User: The target is a bacterial NIPSNAP domain-containing protein.

Target sequence: MIFEMRIYTIKIGQLNNYINHFETIGMPIISKYATLVGYWHTEIGELNQVIHIWSYHDLNERSQKRIELYKDSEWLTEFIPEAMNMLEKQESKILSAANFSPIK

Starting nanobody, numbered sequentially along its chain: DVQLVESGGGLVQPGGSLRLSCAASGFTSSIRIMGWFRQAPGKEREFIGAIYVSLGVIFYAVSVKGRFTISRDNSKNTLYLQMNSLRPEDTAVYYCAALANDPGGSTAYFYWGQGTLVTVSS

Co-folded model of the target and the binder:
Amino acid sequence: MIFEMRIYTIKIGQLNNYINHFETIGMPIISKYATLVGYWHTEIGELNQVIHIWSYHDLNERSQKRIELYKDSEWLTEFIPEAMNMLEKQESKILSAANFSPIK
Amino acid sequence: DVQLVESGGGLVQPGGSLRLSCAASGFTSSIRIMGWFRQAPGKEREFIGAIYVSLGVIFYAVSVKGRFTISRDNSKNTLYLQMNSLRPEDTAVYYCAALANDPGGSTAYFYWGQGTLVTVSS
Repeated sequence: MIFEMRIYTIKIGQLNNYINHFETIGMPIISKYATLVGYWHTEIGELNQVIHIWSYHDLNERSQKRIELYKDSEWLTEFIPEAMNMLEKQESKILSAANFSPIK
Repeated sequence: DVQLVESGGGLVQPGGSLRLSCAASGFTSSIRIMGWFRQAPGKEREFIGAIYVSLGVIFYAVSVKGRFTISRDNSKNTLYLQMNSLRPEDTAVYYCAALANDPGGSTAYFYWGQGTLVTVSS
């Protein structure tokens, strides 16, 4: 199993709007293609960020599922437009769990 | 990094047509999404349409579907917006935007052009 950590920097003043947009529109759609491990926003440190981790069986599954996601008409017409308007930066890391991790 | 420059704005009468261009330069091979937004005075920036580059999938806002067409010239790294049947409500500054990875590939930034003004008026 592999994990993807995504760190998005949100425009000042848009953090709550982005989280609400993801909760109400994004999450119901992306849940068909990916498994959420956790979704956070920063309280202290580098502000206006969301950090979210997803799991996949392997990189091939991730690639296939992301192609399917970006062919989903609701994702493209209902989620992406407002997300593009609120986001400044996206970071992504592919992770492997350590043997002692409770999620692996 | 990516630089975006819009052109083709101007004054046009209602019912007319106009074609906007967005020329991309810099690290353009890393562009994942390219699209158009507009902002009318006193309003929030509104999505028009975009292309997801690797799949060639184009999608539009409901408000412009059927009137506006996006196309891309890969050899020139240029995104086009063909606007037909223009209305006074289409008056706005039109912005090009792109999501593009840095050379390391782990970080992507949203880039914006300076905008081009379109005025639809008799």

Advisor: All structures and binding effects here come from computation, not measurement.

User: The starting nanobody is the first template. Its Thr107 touches target Lys89 and Glu91, while Phe110 lies against Met84, Leu87, Glu88 and Gln90, with a backbone hydrogen bond to Glu88. Is threonine 107 to asparagine plus phenylalanine 110 to lysine, both in CDR3, bad news for binding?

Advisor: Yes, predicted binding suffers badly, so the template stays. The variant cannot be placed reliably on the target. Putting a charge against greasy Met84 and Leu87 is a plausible cause, though either edit could contribute.

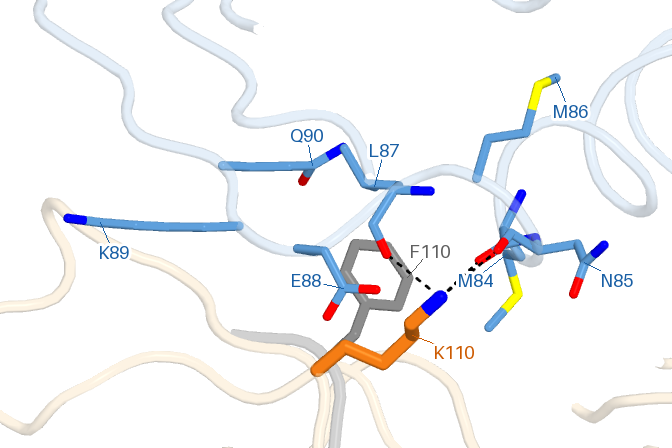
Phenylalanine 110 to lysine, with the old side chain gray, the new one orange and target residues, including Met84 and Leu87, blue. Here and below, any dashes link polar atoms that lie close in one sampled model; some don't hold up in repeat predictions, and the text doesn't count them.

User: In CDR2, binder Phe59 touches target Leu76 and Ile80. Does phenylalanine 59 to tyrosine, with phenylalanine 110 to serine at the Met84 patch, make a stronger or weaker binder?

Advisor: Much weaker, by prediction, and again no dependable binding arrangement emerges. Small, polar serine probably leaves that patch uncovered, and tyrosine's hydroxyl may also suit its nonpolar neighbours poorly.

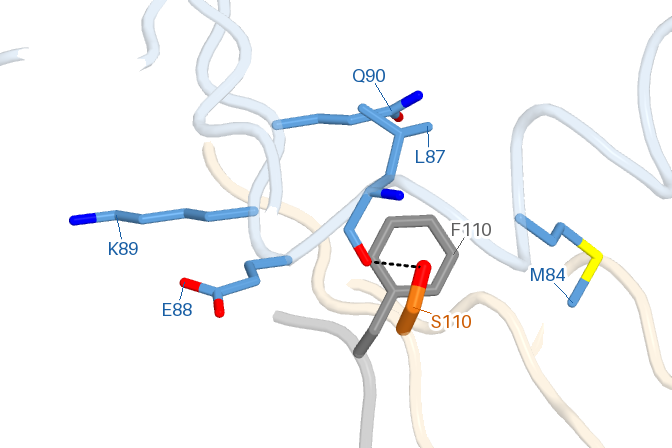
Phenylalanine 110 to serine, beside target Met84, Leu87, Glu88 and Gln90.

User: Binder Tyr52 and Leu55, in CDR2, rest on Tyr70 in a target helix, and Leu55 also reaches Lys71. Should I expect tyrosine 52 to histidine plus leucine 55 to glutamine to leave binding intact, or change it?

Advisor: Expect a change for the worse. His52 still meets Tyr70, but Gln55 only grazes target Ile67, Tyr70 and Lys71, and binder Arg32 loses its hydrogen bond to target Gln90. Together, the polar replacements probably cover the helix less well.

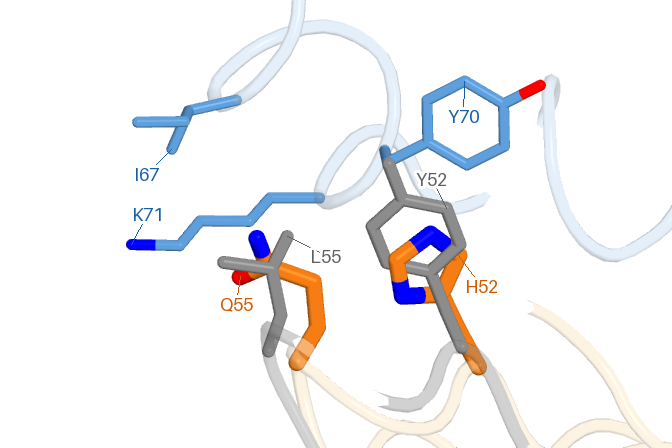
Tyrosine 52 to histidine and leucine 55 to glutamine, near target Ile67, Tyr70 and Lys71.

User: At that same contact with target Tyr70, is tyrosine 52 to leucine alone bad news?

Advisor: No, good news: predicted binding rises, and this becomes the template. Leu52 keeps Tyr70 and reaches target Leu76 in this model, although binder Arg32 loses its bond to Gln90. A compact, nonpolar side chain may fit here better than a ring.

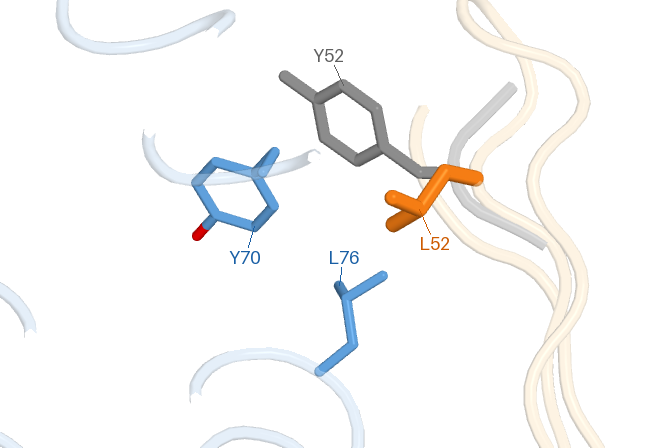
Tyrosine 52 to leucine, with target Tyr70 and Leu76.

User: Binder Thr107 lies against Lys89 and Glu91 on a target strand. Is the threonine 107 to glutamine variant stronger or weaker than the template?

Advisor: Much weaker in the prediction, so it is dropped. Gln107 touches the same residues. Elsewhere, binder Phe59 trades target Ile80 for Thr77, and Leu55 picks up target Lys71. These shifts do not readily explain so large a loss.

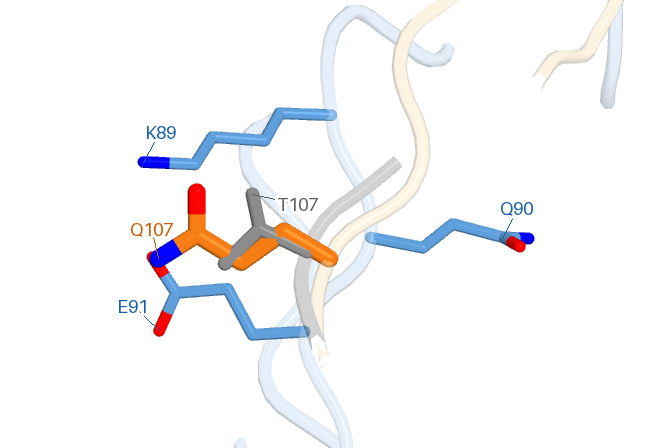
Threonine 107 to glutamine, beside target Lys89, Gln90 and Glu91.

User: In CDR3, Leu99 only brushes target Gln90, while Phe110 covers Met84, Leu87, Glu88 and Gln90. Would leucine 99 to glutamine plus phenylalanine 110 to methionine leave binding intact, or change it?

Advisor: Change it, for the better, the prediction says, and both edits enter the template. Gln99 hydrogen-bonds to Gln90. Met110 gives up Gln90 but keeps the other contacts, including the backbone bond, and binder Leu55 gains target Lys71. The new hydrogen bond or methionine's flexible, nonpolar chain could be responsible.

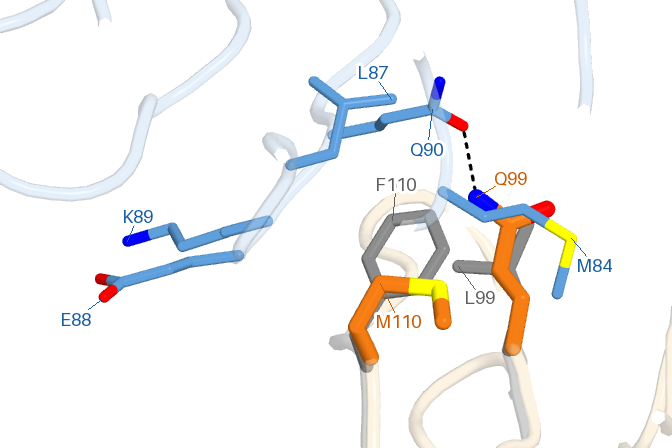
Leucine 99 to glutamine and phenylalanine 110 to methionine, with target Met84, Leu87, Glu88 and Gln90.

User: Binder Leu52 now leans on just Tyr70 of the target. Is leucine 52 to phenylalanine bad news?

Advisor: Yes, computed binding suffers, and leucine stays. Phe52 still touches Tyr70 and adds no partner. Since tyrosine also trails leucine, the ring's bulk or shape seems a likelier problem than the hydroxyl.

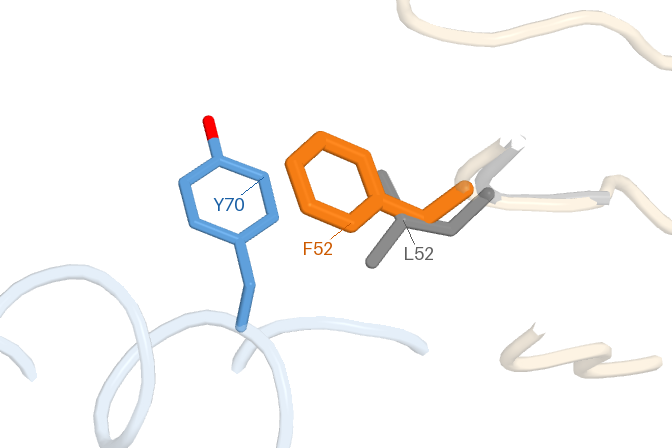
Leucine 52 to phenylalanine, against target Tyr70.

User: Ala108 in CDR3 forms a backbone hydrogen bond with target Gln90. Is the alanine 108 to tryptophan variant stronger or weaker?

Advisor: Weaker, as modelled. The backbone bond survives, but the large ring finds nothing new to hold. This position seems to work through its main chain, so the bulk may simply be awkward to accommodate.

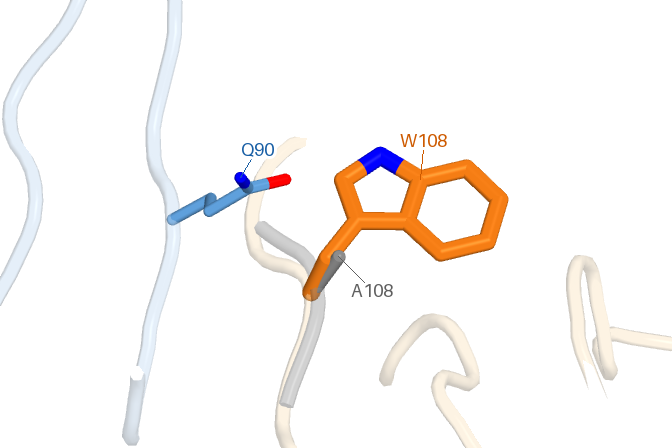
Alanine 108 to tryptophan, next to target Gln90.

User: Ile33 in CDR1 sits against target Met84. Should I expect isoleucine 33 to glutamate to leave binding intact?

Advisor: No, expect a large change for the worse. No trustworthy bound structure emerges, so the new contacts are unknown. Burying a carboxylate against methionine would probably strip away its water without supplying a compensating charge.

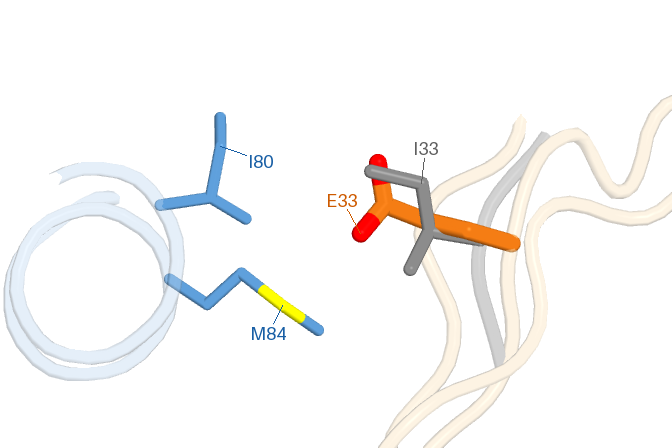
Isoleucine 33 to glutamate, overlaid on the template's pose near target Ile80 and Met84.

User: Binder Leu52 touches target Tyr70, and Tyr109 in CDR3 lies along target Lys89. Is leucine 52 to methionine plus tyrosine 109 to aspartate bad news?

Advisor: Yes, predicted binding falls sharply. Met52 reaches Tyr70 and Leu76, and Asp109 still touches Lys89, but without a salt bridge. Tyrosine's broad face may suit lysine's long chain better than a short acid does, though the edits' effects cannot be separated.

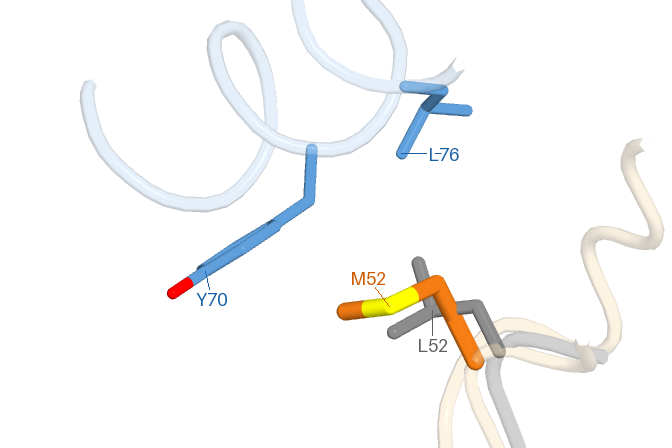
Leucine 52 to methionine, with target Tyr70 and Leu76.

User: Binder Leu55 meets target Tyr70 and Lys71, and Thr107 meets Lys89 and Glu91. Is leucine 55 to glutamate plus threonine 107 to aspartate stronger or weaker than the template?

Advisor: Weaker, by prediction. Glu55 has no lasting target contact. Asp107 keeps its neighbours and forms a salt bridge with Lys89, but sits near negatively charged Glu91. Binder Ser106 loses its backbone bond to target Ser92, while Tyr109 gains a hydrogen bond to Lys89 and Leu52 reaches Leu76. The lost contacts and repulsion probably outweigh those gains.

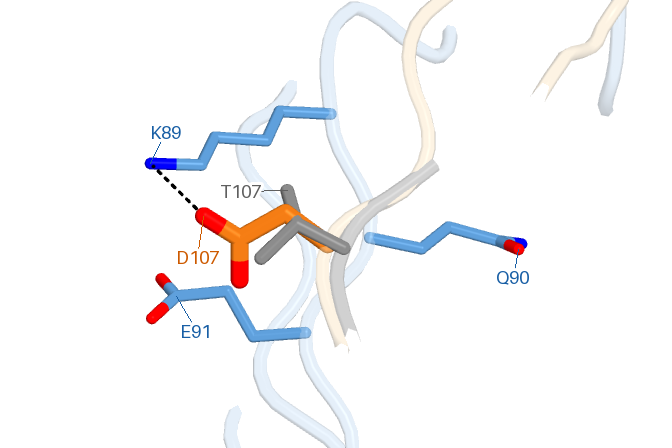
Threonine 107 to aspartate, beside target Lys89, Gln90 and Glu91.

User: Binder Thr107 has those same neighbours, and Met110 touches target Met84, Leu87 and Glu88. Would threonine 107 to glutamine plus methionine 110 to tyrosine change binding?

Advisor: Yes, for the worse in the prediction. Both positions keep their contacts, and Tyr110 even adds a hydrogen bond to target Gln90, so the contacts do not explain the decline. Because Gln107 alone hurts an earlier template, tyrosine cannot be singled out.

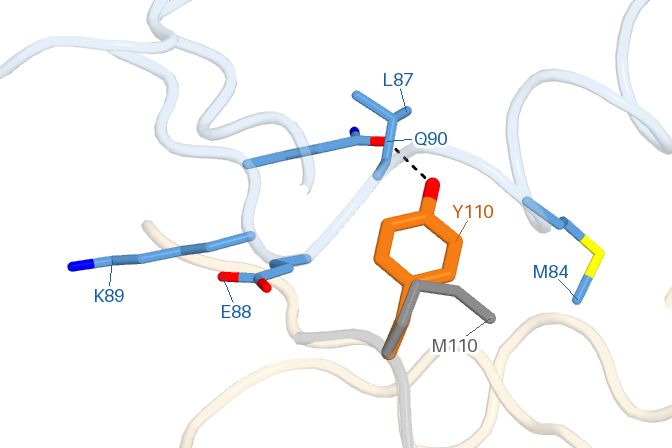
Methionine 110 to tyrosine, among target Met84, Leu87, Glu88 and Gln90.

User: Val57 in CDR2 touches target Leu76, and binder Gln99 hydrogen-bonds to target Gln90. Is valine 57 to isoleucine plus glutamine 99 to leucine bad news?

Advisor: No, good news: modelled binding rises, and the template takes both edits. Ile57 holds Leu76 and extends to target Lys71, while the restored Leu99 rests against Gln90. Added nonpolar contact may explain the pair's advantage, and the hydrogen bond from position 99 appears dispensable.

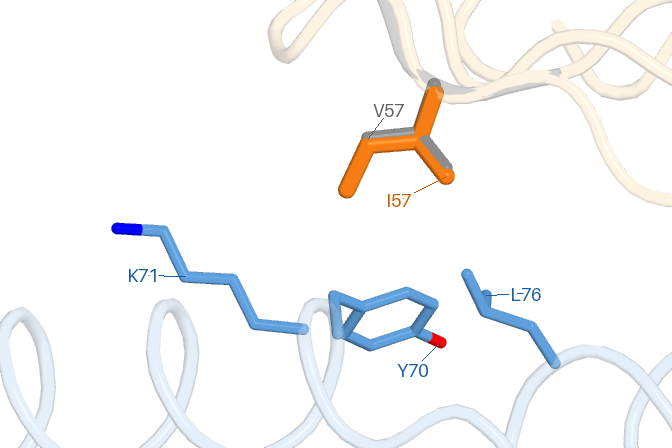
Valine 57 to isoleucine, near target Tyr70, Lys71 and Leu76.

User: With binder Leu52 on target Tyr70 and Thr107 on Lys89 and Glu91, is leucine 52 to isoleucine plus threonine 107 to glutamine stronger or weaker?

Advisor: Neither: it is predicted about on par with the template, which stays. Ile52 touches Tyr70 and Leu76, and Gln107 keeps threonine's partners. Isoleucine may offset a cost from glutamine, or glutamine may matter less in this template.

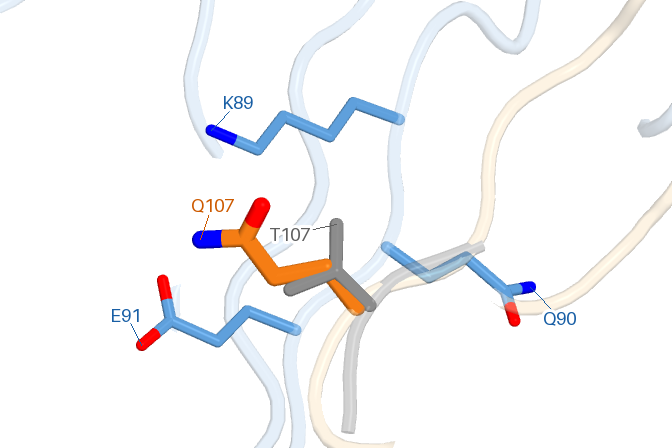
Threonine 107 to glutamine, alongside target Lys89, Gln90 and Glu91.

User: Binder Ile57 spans target Lys71 and Leu76, while Thr107 meets target Lys89 and Glu91. Should I expect isoleucine 57 to phenylalanine plus threonine 107 to histidine to leave binding intact, or change it?

Advisor: Expect a change for the worse. Phe57 keeps Leu76 but loses Lys71, and His107 has the same neighbours as threonine. A flat ring may fit less snugly than a branched side chain at either position.

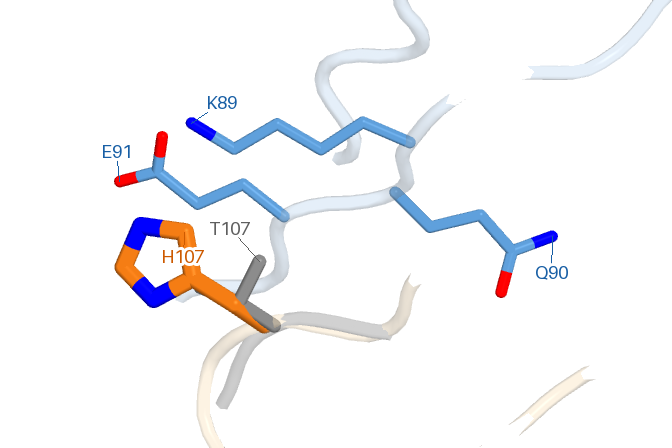
Threonine 107 to histidine, near target Lys89, Gln90 and Glu91.

User: Binder Ile33 contacts target Met84, and Thr107 still faces Lys89 and Glu91. Is isoleucine 33 to leucine plus threonine 107 to valine bad news?

Advisor: No, it is neutral news: predicted binding is about the same, and the template is unchanged. Both replacements keep the old contacts. Leucine preserves the greasy character and valine mimics threonine's branched shape, which suggests that the hydroxyl at 107 is not essential.

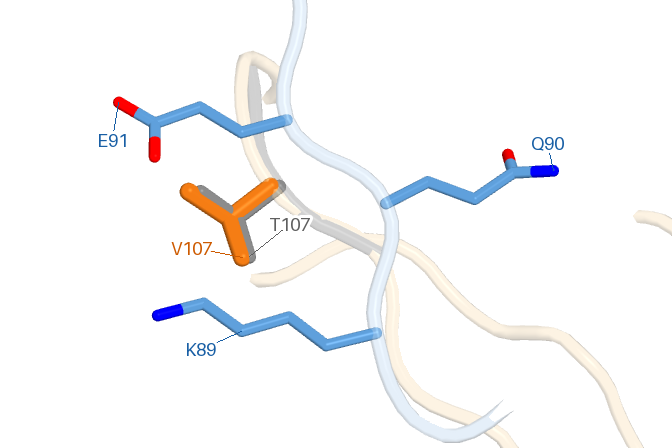
Threonine 107 to valine, with target Lys89, Gln90 and Glu91.

User: Again, binder Leu52 touches target Tyr70, and Thr107 touches target Lys89 and Glu91. Is leucine 52 to phenylalanine plus threonine 107 to glutamine stronger or weaker?

Advisor: Weaker, as computed, so neither edit is kept. Both residues retain their partners, leaving no explanation in the contacts, but the result agrees with each edit faring poorly alone.

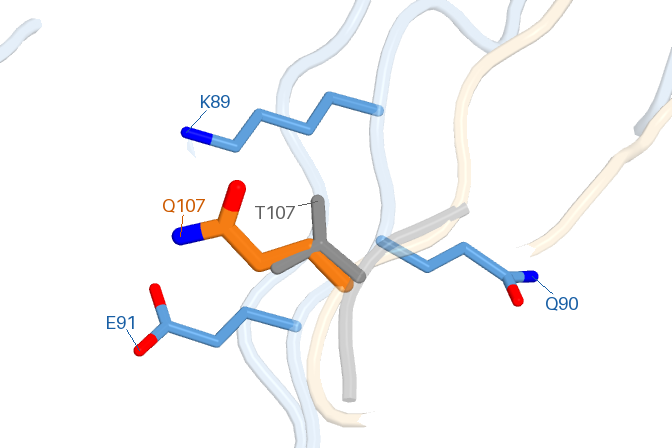
Threonine 107 to glutamine, next to target Lys89, Gln90 and Glu91.

User: Which design is best overall, and what does this target want from a binder?

Advisor: The last template, which has a confidently modelled interface and is predicted to bind far better than the start. Its net edits are tyrosine 52 to leucine, valine 57 to isoleucine and phenylalanine 110 to methionine.

Final sequence: DVQLVESGGGLVQPGGSLRLSCAASGFTSSIRIMGWFRQAPGKEREFIGAILVSLGIIFYAVSVKGRFTISRDNSKNTLYLQMNSLRPEDTAVYYCAALANDPGGSTAYMYWGQGTLVTVSS

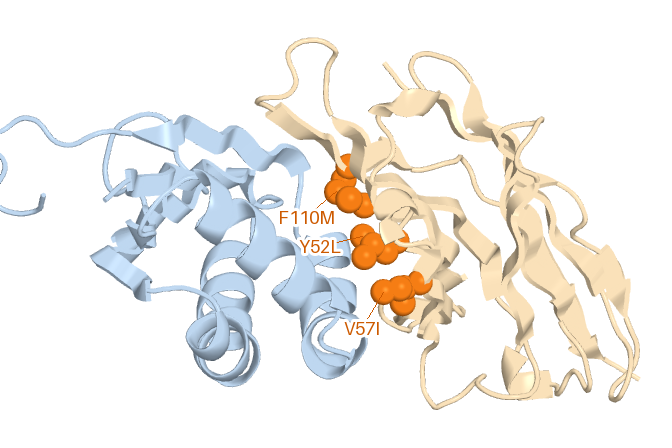
The final complex, with the target pale blue, the binder pale orange and side chains that differ from the start as orange spheres.

The predictions favor nonpolar cover on the target's helices. Binder Leu52, Leu55, Ile57 and Phe59 meet target Tyr70, Lys71, Leu76 and Ile80, while Met110 and isoleucine or leucine at 33 cover target Met84. Framework Phe37, Arg45 and Phe47, never varied, add contacts around target Pro81, Met84 and Asn85.

They also favor CDR3 backbone pairing, from binder 106, 108 and 110 to target Ser92, Gln90 and Glu88, with a small branched residue at 107, alanine at 108 and tyrosine at 109.

They argue against rings at binder 52, bulk at 108 and an acid at 33, and glutamine at 107 is risky. Polar or charged residues at 55 and 110 and aspartate at 109 also look unfavorable, though that evidence comes only from paired edits.